Interviewer: The target is a pseudouridine synthase from Vibrio, and the binder is a nanobody.

Target sequence: MKLLLVELKELLKKHALWQTQEPTASAMSSQQPFSVDTLEPHEWLQWVFIQRIESMIKMGQPLPKGFEITPYFEEVWKLRPEYQEIILVLKKLDDNAK

Starting design: EVQLVESGGGLVQPGGSLTLSCAASGFTFSIYSMAWYRQAPGKKRELVAGISSGGSTDYMDSVKGRFTISRDNAKNSVYLQMNSLRAEDTAVYYCATGWGWWEDPDAGFLVQLWGQGTLVTVSS

How does the nanobody sit?

Designer: Its CDR3 loop lies across a largely hydrophobic patch. With each chain numbered sequentially, binder W99 nestles among target F34, W44, F49, F67 and I69 and makes a backbone hydrogen bond with target E68. In CDR1, I31 rests on target P71 and Y72, and Y32 on target P33 and F34. S53 in CDR2 also hydrogen-bonds to target E68. Every structure and effect here comes from modelling and rating the interface, not from measurement.

Interviewer: What happens with S33->Q in CDR1 and L110->F in CDR3?

Designer: Predicted affinity rises, and both changes are kept. F110 lies against target P64 as the leucine does, but offers a broader surface. Q33 only grazes target E68, while binder I31 gains contact with target E75. Neither change can take the credit alone.

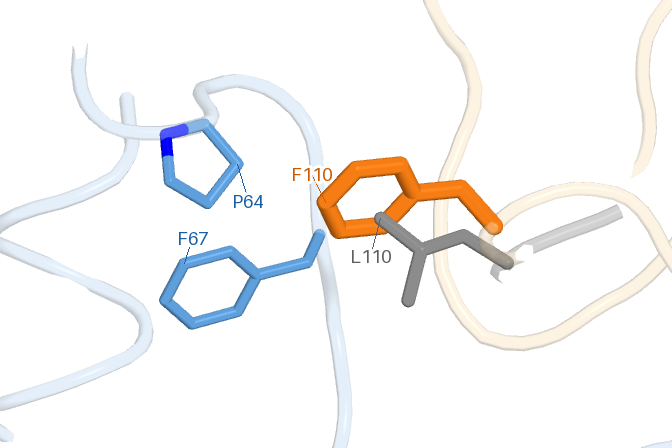
L110->F near target P64 and F67, with the old side chain gray, the new one orange and target residues blue. Dashes in these pictures mark polar contacts in a single prediction; the text follows the consensus of the predictions, so the two can differ.

Interviewer: Building on that, what about W99->L with W101->S in CDR3?

Designer: The pair is predicted to be deleterious and is dropped. Of the tryptophan's hydrophobic partners, L99 retains only target W44, and the backbone bonds from these positions to target E68 and G66 disappear. Leucine may underfill the site, though either change could be responsible.

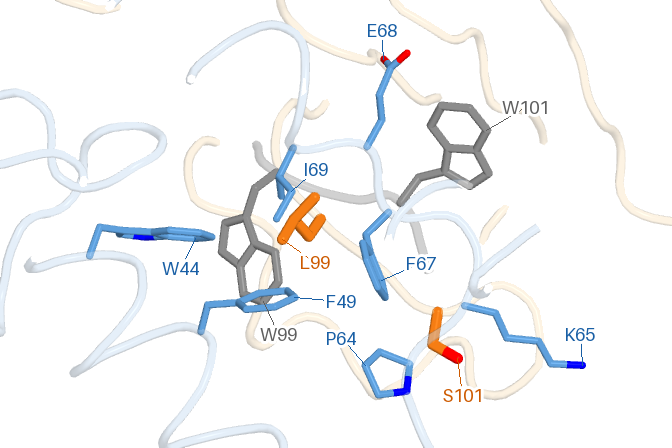
W99->L and W101->S with target W44, F49, P64, K65, F67, E68 and I69.

Interviewer: And S53->N in CDR2?

Designer: Predicted affinity falls, so serine stays. It hydrogen-bonds to target E68 and sits against P71, whereas the mutant cannot be placed reliably. My inference is that this spot has room only for a small polar group.

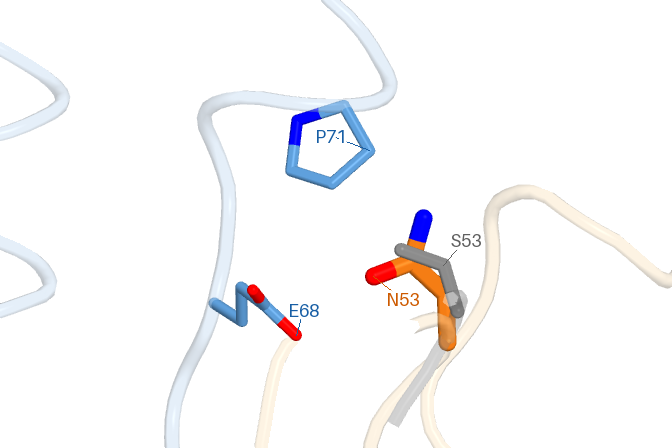
S53->N beside target E68 and P71.

Interviewer: What does F109->Y do in CDR3?

Designer: It is predicted to be neutral, and like any neutral mutant it leaves the best design so far as it is. Either ring leans on target R52, which binder F110 now also reaches. The added hydroxyl finds no evident partner.

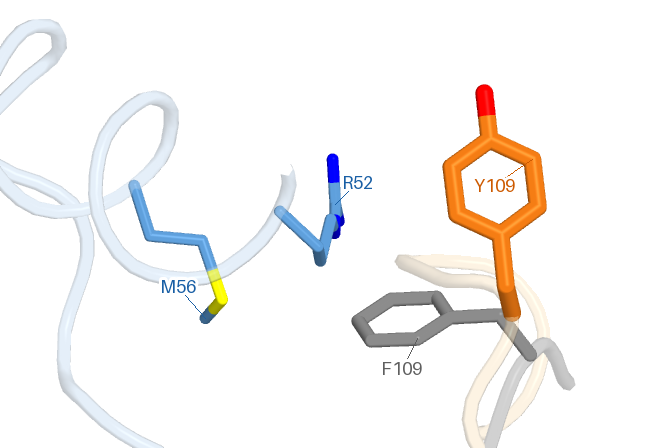
F109->Y beside target R52 and M56.

Interviewer: How about S52->D in the binder's CDR2?

Designer: Predicted affinity hardly moves. The serine only brushes target E68, and aspartate puts a like charge near it. Meanwhile binder Q33 gains contact with E68 and a hydrogen bond to the target's G66 backbone, which may offset the repulsion.

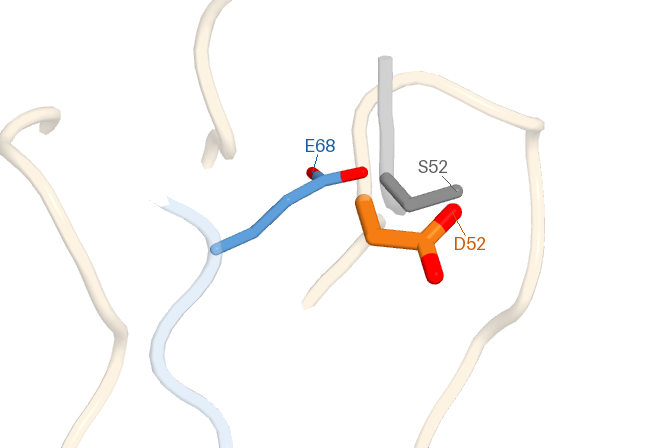
S52->D next to target E68.

Interviewer: Suppose W101->T comes with F109->Q?

Designer: Together they are computed to be neutral. T101 loses the backbone bond to target G66, and Q109 only skims target R52. However, binder Q33 now bonds to G66 and binder F110 meets R52, so other residues may be covering for the two missing aromatics.

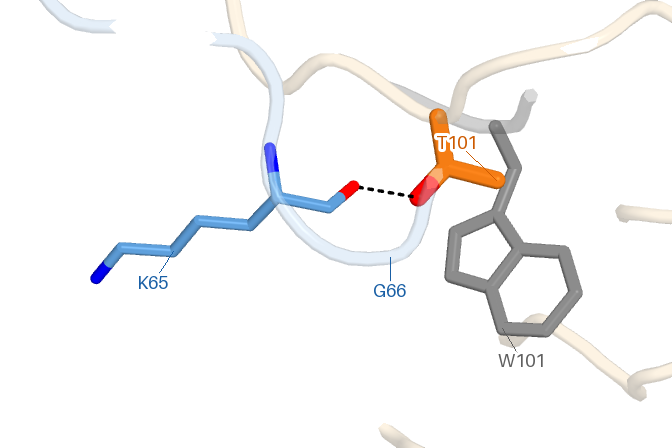
W101->T near target K65 and G66.

Interviewer: What follows from I31->E in CDR1?

Designer: A large predicted loss, so isoleucine remains. It lies on a target helix, against P71, Y72 and E75, and the mutant has no dependable placement. Glutamate probably gives up hydrophobic contact while bringing negative charge toward target E75.

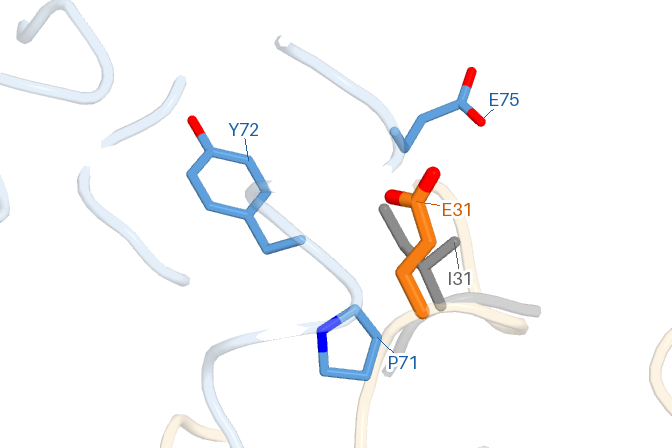
I31->E with target P71, Y72 and E75.

Interviewer: And G100->A with W102->D, both in CDR3?

Designer: This pair is computed to be favorable and joins the best design so far. Where glycine makes little contact, alanine's methyl group settles against target P64 and F67. D102 gives up most of the tryptophan's contact with target L63, P64 and K65. Filling the small gap may matter more than keeping that large ring, but the two effects are not separated.

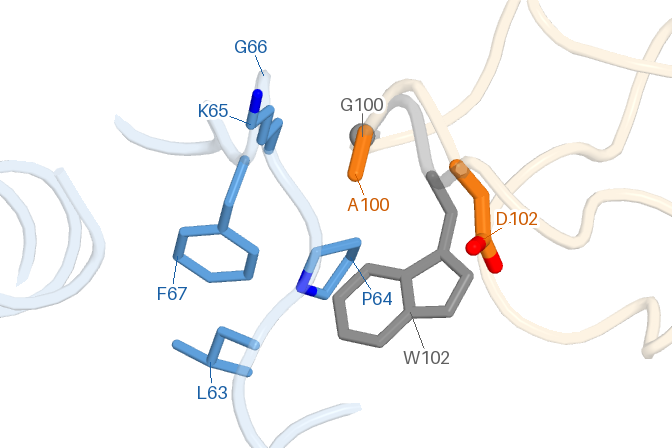
G100->A and W102->D along target L63, P64, K65, G66 and F67.

Interviewer: What about T97->V, at the base of CDR3?

Designer: Predicted affinity holds level. Replacing the hydroxyl with a methyl brings closer contact with target P33, but binder L113 loses its contact with that proline. It looks like an even trade.

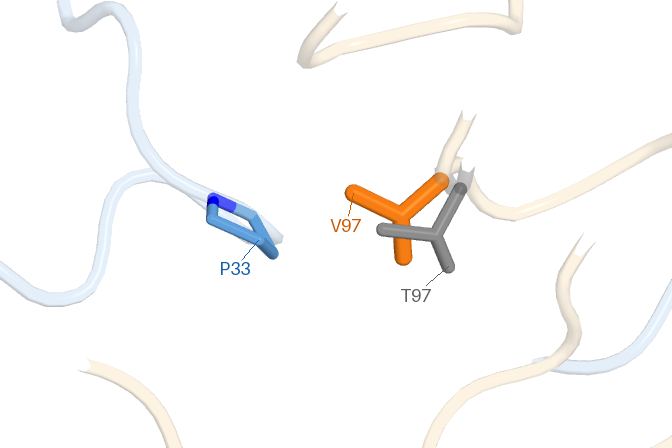
T97->V beside target P33.

Interviewer: How do Y32->M and F110->W fare together?

Designer: They are predicted to be neutral. Methionine covers target P33 and F34 as the tyrosine does. W110 keeps target M56 and P64 and adds I53, but binder W99 loses target F49, R52 and I53 while gaining V48. The two tryptophans may be competing for one surface.

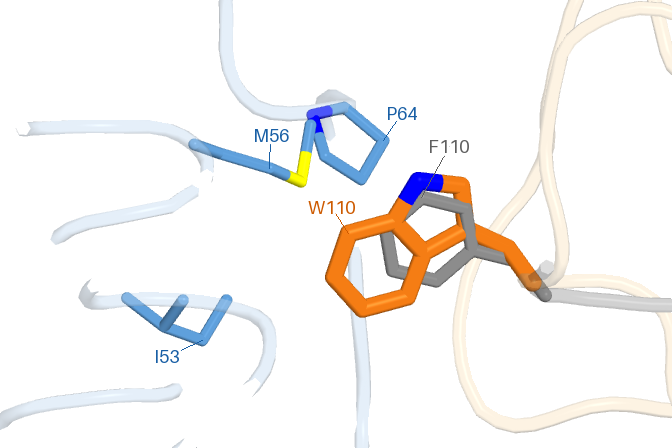
F110->W with target I53, M56 and P64.

Interviewer: What comes of I31->R with S53->K?

Designer: Predicted affinity falls sharply, and neither is kept. No trustworthy arrangement emerges for this mutant. Long, charged side chains plausibly disrupt both the isoleucine's fit on the target helix and the serine's bonds to target E68, even with acidic target residues nearby.

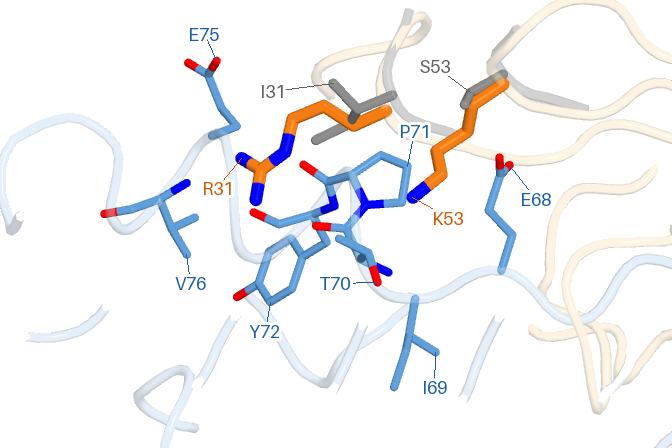
I31->R and S53->K laid onto the earlier design's pose, with target residues including E68, P71, Y72 and E75.

Interviewer: And F109->E?

Designer: There is no appreciable predicted gain or loss. Glutamate could in principle pair with target R52, but it scarcely reaches the arginine that the phenylalanine rests on. Binder I31 also loses contact with target Y72. Position 109 seems tolerant, and phenylalanine stays.

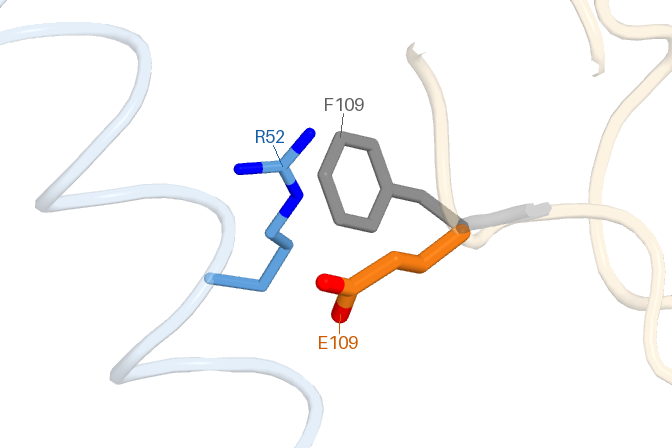
F109->E beside target R52.

Interviewer: What does W99->Y do?

Designer: It is predicted to be beneficial and is carried forward. Tyrosine gives up target F49, R52, I53 and F67, but keeps F34, W44, I69 and the backbone bond with E68. It adds contact with target P33 and hydrogen bonds to W44 and the F34 backbone. Binder F110 also spreads onto target L63 and F67. I infer that the hydroxyl satisfies polar groups within this otherwise greasy site.

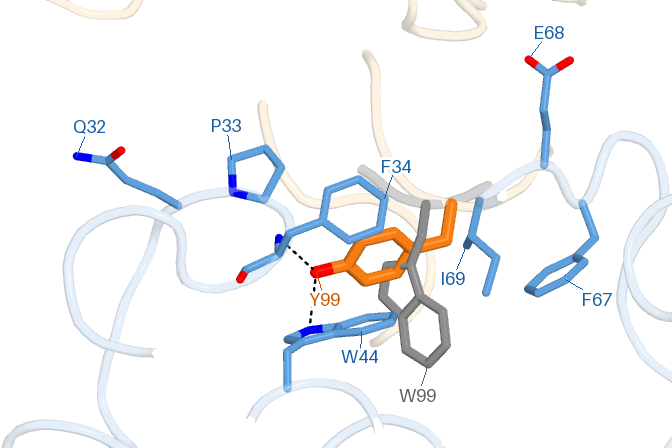
W99->Y among target Q32, P33, F34, W44, F67, E68 and I69.

Interviewer: How about W101->D?

Designer: That is computed to be strongly unfavorable, so tryptophan stays. In the best design so far it lies over target K65 and G66, with a backbone bond to K65, while the mutant's placement is uncertain. Since threonine is tolerated in an earlier pair, losing the ring may not be the whole cause. Another negative charge beside binder D102 might unsettle the loop.

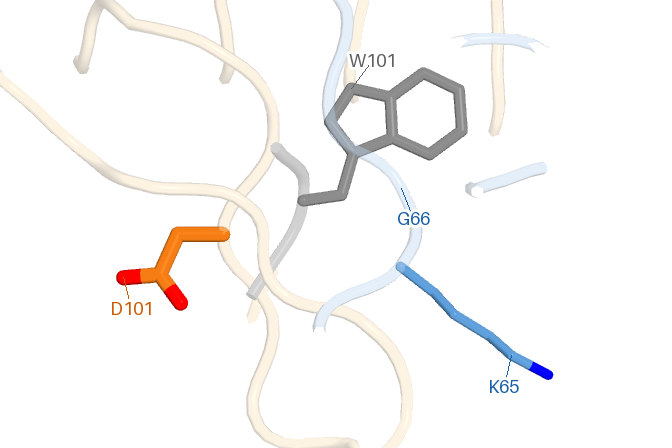
W101->D near target K65 and G66.

Interviewer: What if Y99->W and F110->L restore two starting residues?

Designer: The result is a large predicted loss, and the mutant is set aside. Tryptophan regains its broad hydrophobic contacts but lacks the hydrogen bonds to target F34 and W44. Leucine holds only target P64, letting go of M56, L63 and F67. Both changes may contribute.

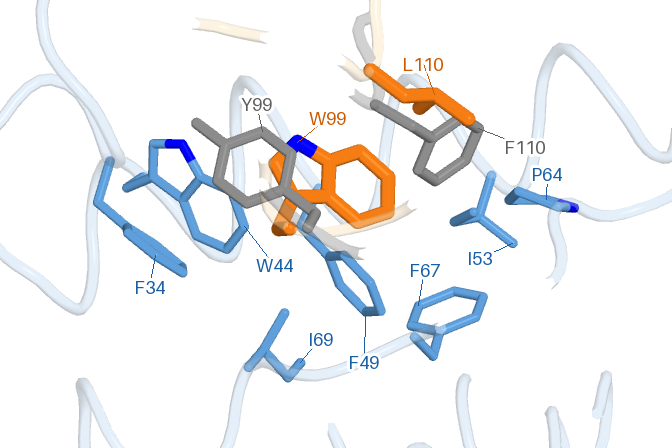
Y99->W and F110->L with target F34, W44, F49, I53, P64, F67 and I69.

Interviewer: And G108->S in CDR3?

Designer: Predicted affinity rises, and serine enters the best design so far. Neither residue touches the target consistently, so the contacts don't explain it. Serine is less flexible than glycine and might steady the loop, but that is conjecture.

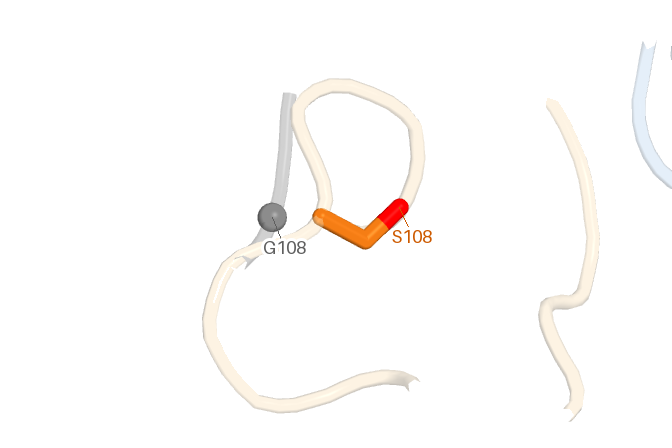
G108->S, with no target residue close enough to be drawn.

Interviewer: What happens with Q33->K and F110->L?

Designer: They are predicted to be strongly deleterious and are not adopted. Binder F110 now spans target I53, M56, L63, P64 and F67, while Q33 lightly touches target G66 and E68. The mutant cannot be positioned with confidence. Leucine probably covers less of that patch, though the lysine may also cost something.

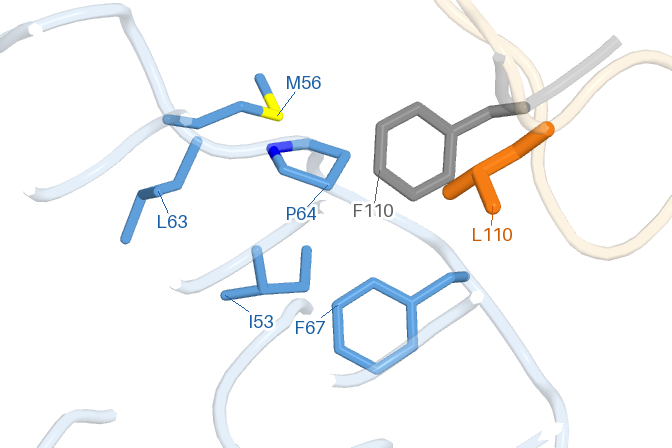
F110->L with target I53, M56, L63, P64 and F67.

Interviewer: What about Y99->F?

Designer: Predicted affinity falls steeply, so tyrosine stays. Phenylalanine still sits among target F34, W44 and I69 and keeps the backbone bond with E68, but it cannot hydrogen-bond to W44 or the F34 backbone. Because only the hydroxyl is removed, this is the clearest sign that those bonds matter.

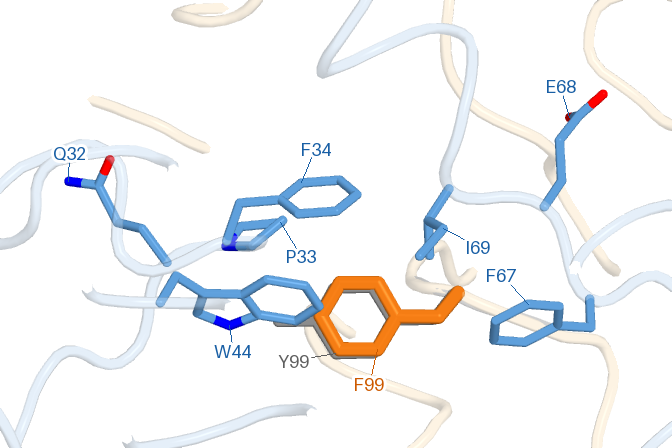
Y99->F among target Q32, P33, F34, W44, F67, E68 and I69.

Interviewer: And Q33->S with S108->G?

Designer: That pair is computed to be highly unfavorable and is discarded. Either residue at binder position 33 only grazes target G66 and E68, and position 108 has no stable contact, so the interface offers no explanation. Undoing the favorable serine at 108 probably accounts for part of it.

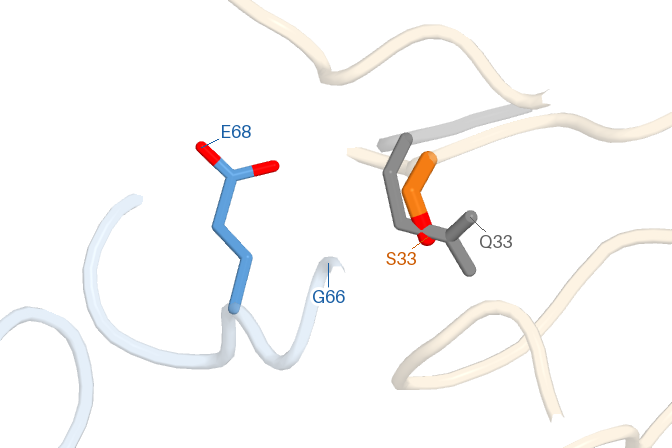
Q33->S near target G66 and E68.

Interviewer: Which design is best overall?

Designer: The one carrying S33->Q, W99->Y, G100->A, W102->D, G108->S and L110->F. Its predicted affinity is far above that of the starting design, and its interface is modelled with confidence.

Final design: EVQLVESGGGLVQPGGSLTLSCAASGFTFSIYQMAWYRQAPGKKRELVAGISSGGSTDYMDSVKGRFTISRDNAKNSVYLQMNSLRAEDTAVYYCATGYAWDEDPDASFFVQLWGQGTLVTVSS

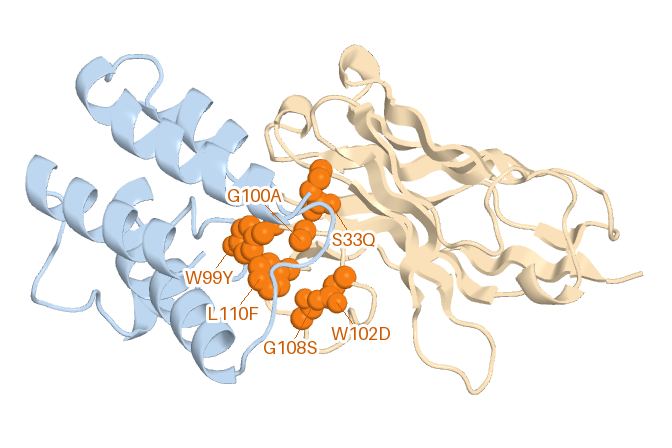
The whole final complex, with the target pale blue, the binder pale orange and side chains that differ from the start as orange spheres.

Interviewer: So what does this target want from a binder?

Designer: The predictions favor tyrosine at binder position 99, with its ring in the hydrophobic site and its hydroxyl bonded to target W44 and the F34 backbone. They also favor designs with an aromatic at 110, over the patch around target M56 and P64, and alanine at 100, although that evidence comes from paired changes. Outside CDR3, they prefer hydrophobic I31 on target P71 and Y72, and small, polar S53 at target E68. Binder S108, and perhaps Q33, appear useful despite little direct contact, while position 109 accepts aromatic, polar or acidic side chains.

They disfavor charged residues at binder position 31, larger side chains at 53, aspartate at 101, designs that return to leucine at 110, and above all the loss of a well-placed polar group like the hydroxyl at 99.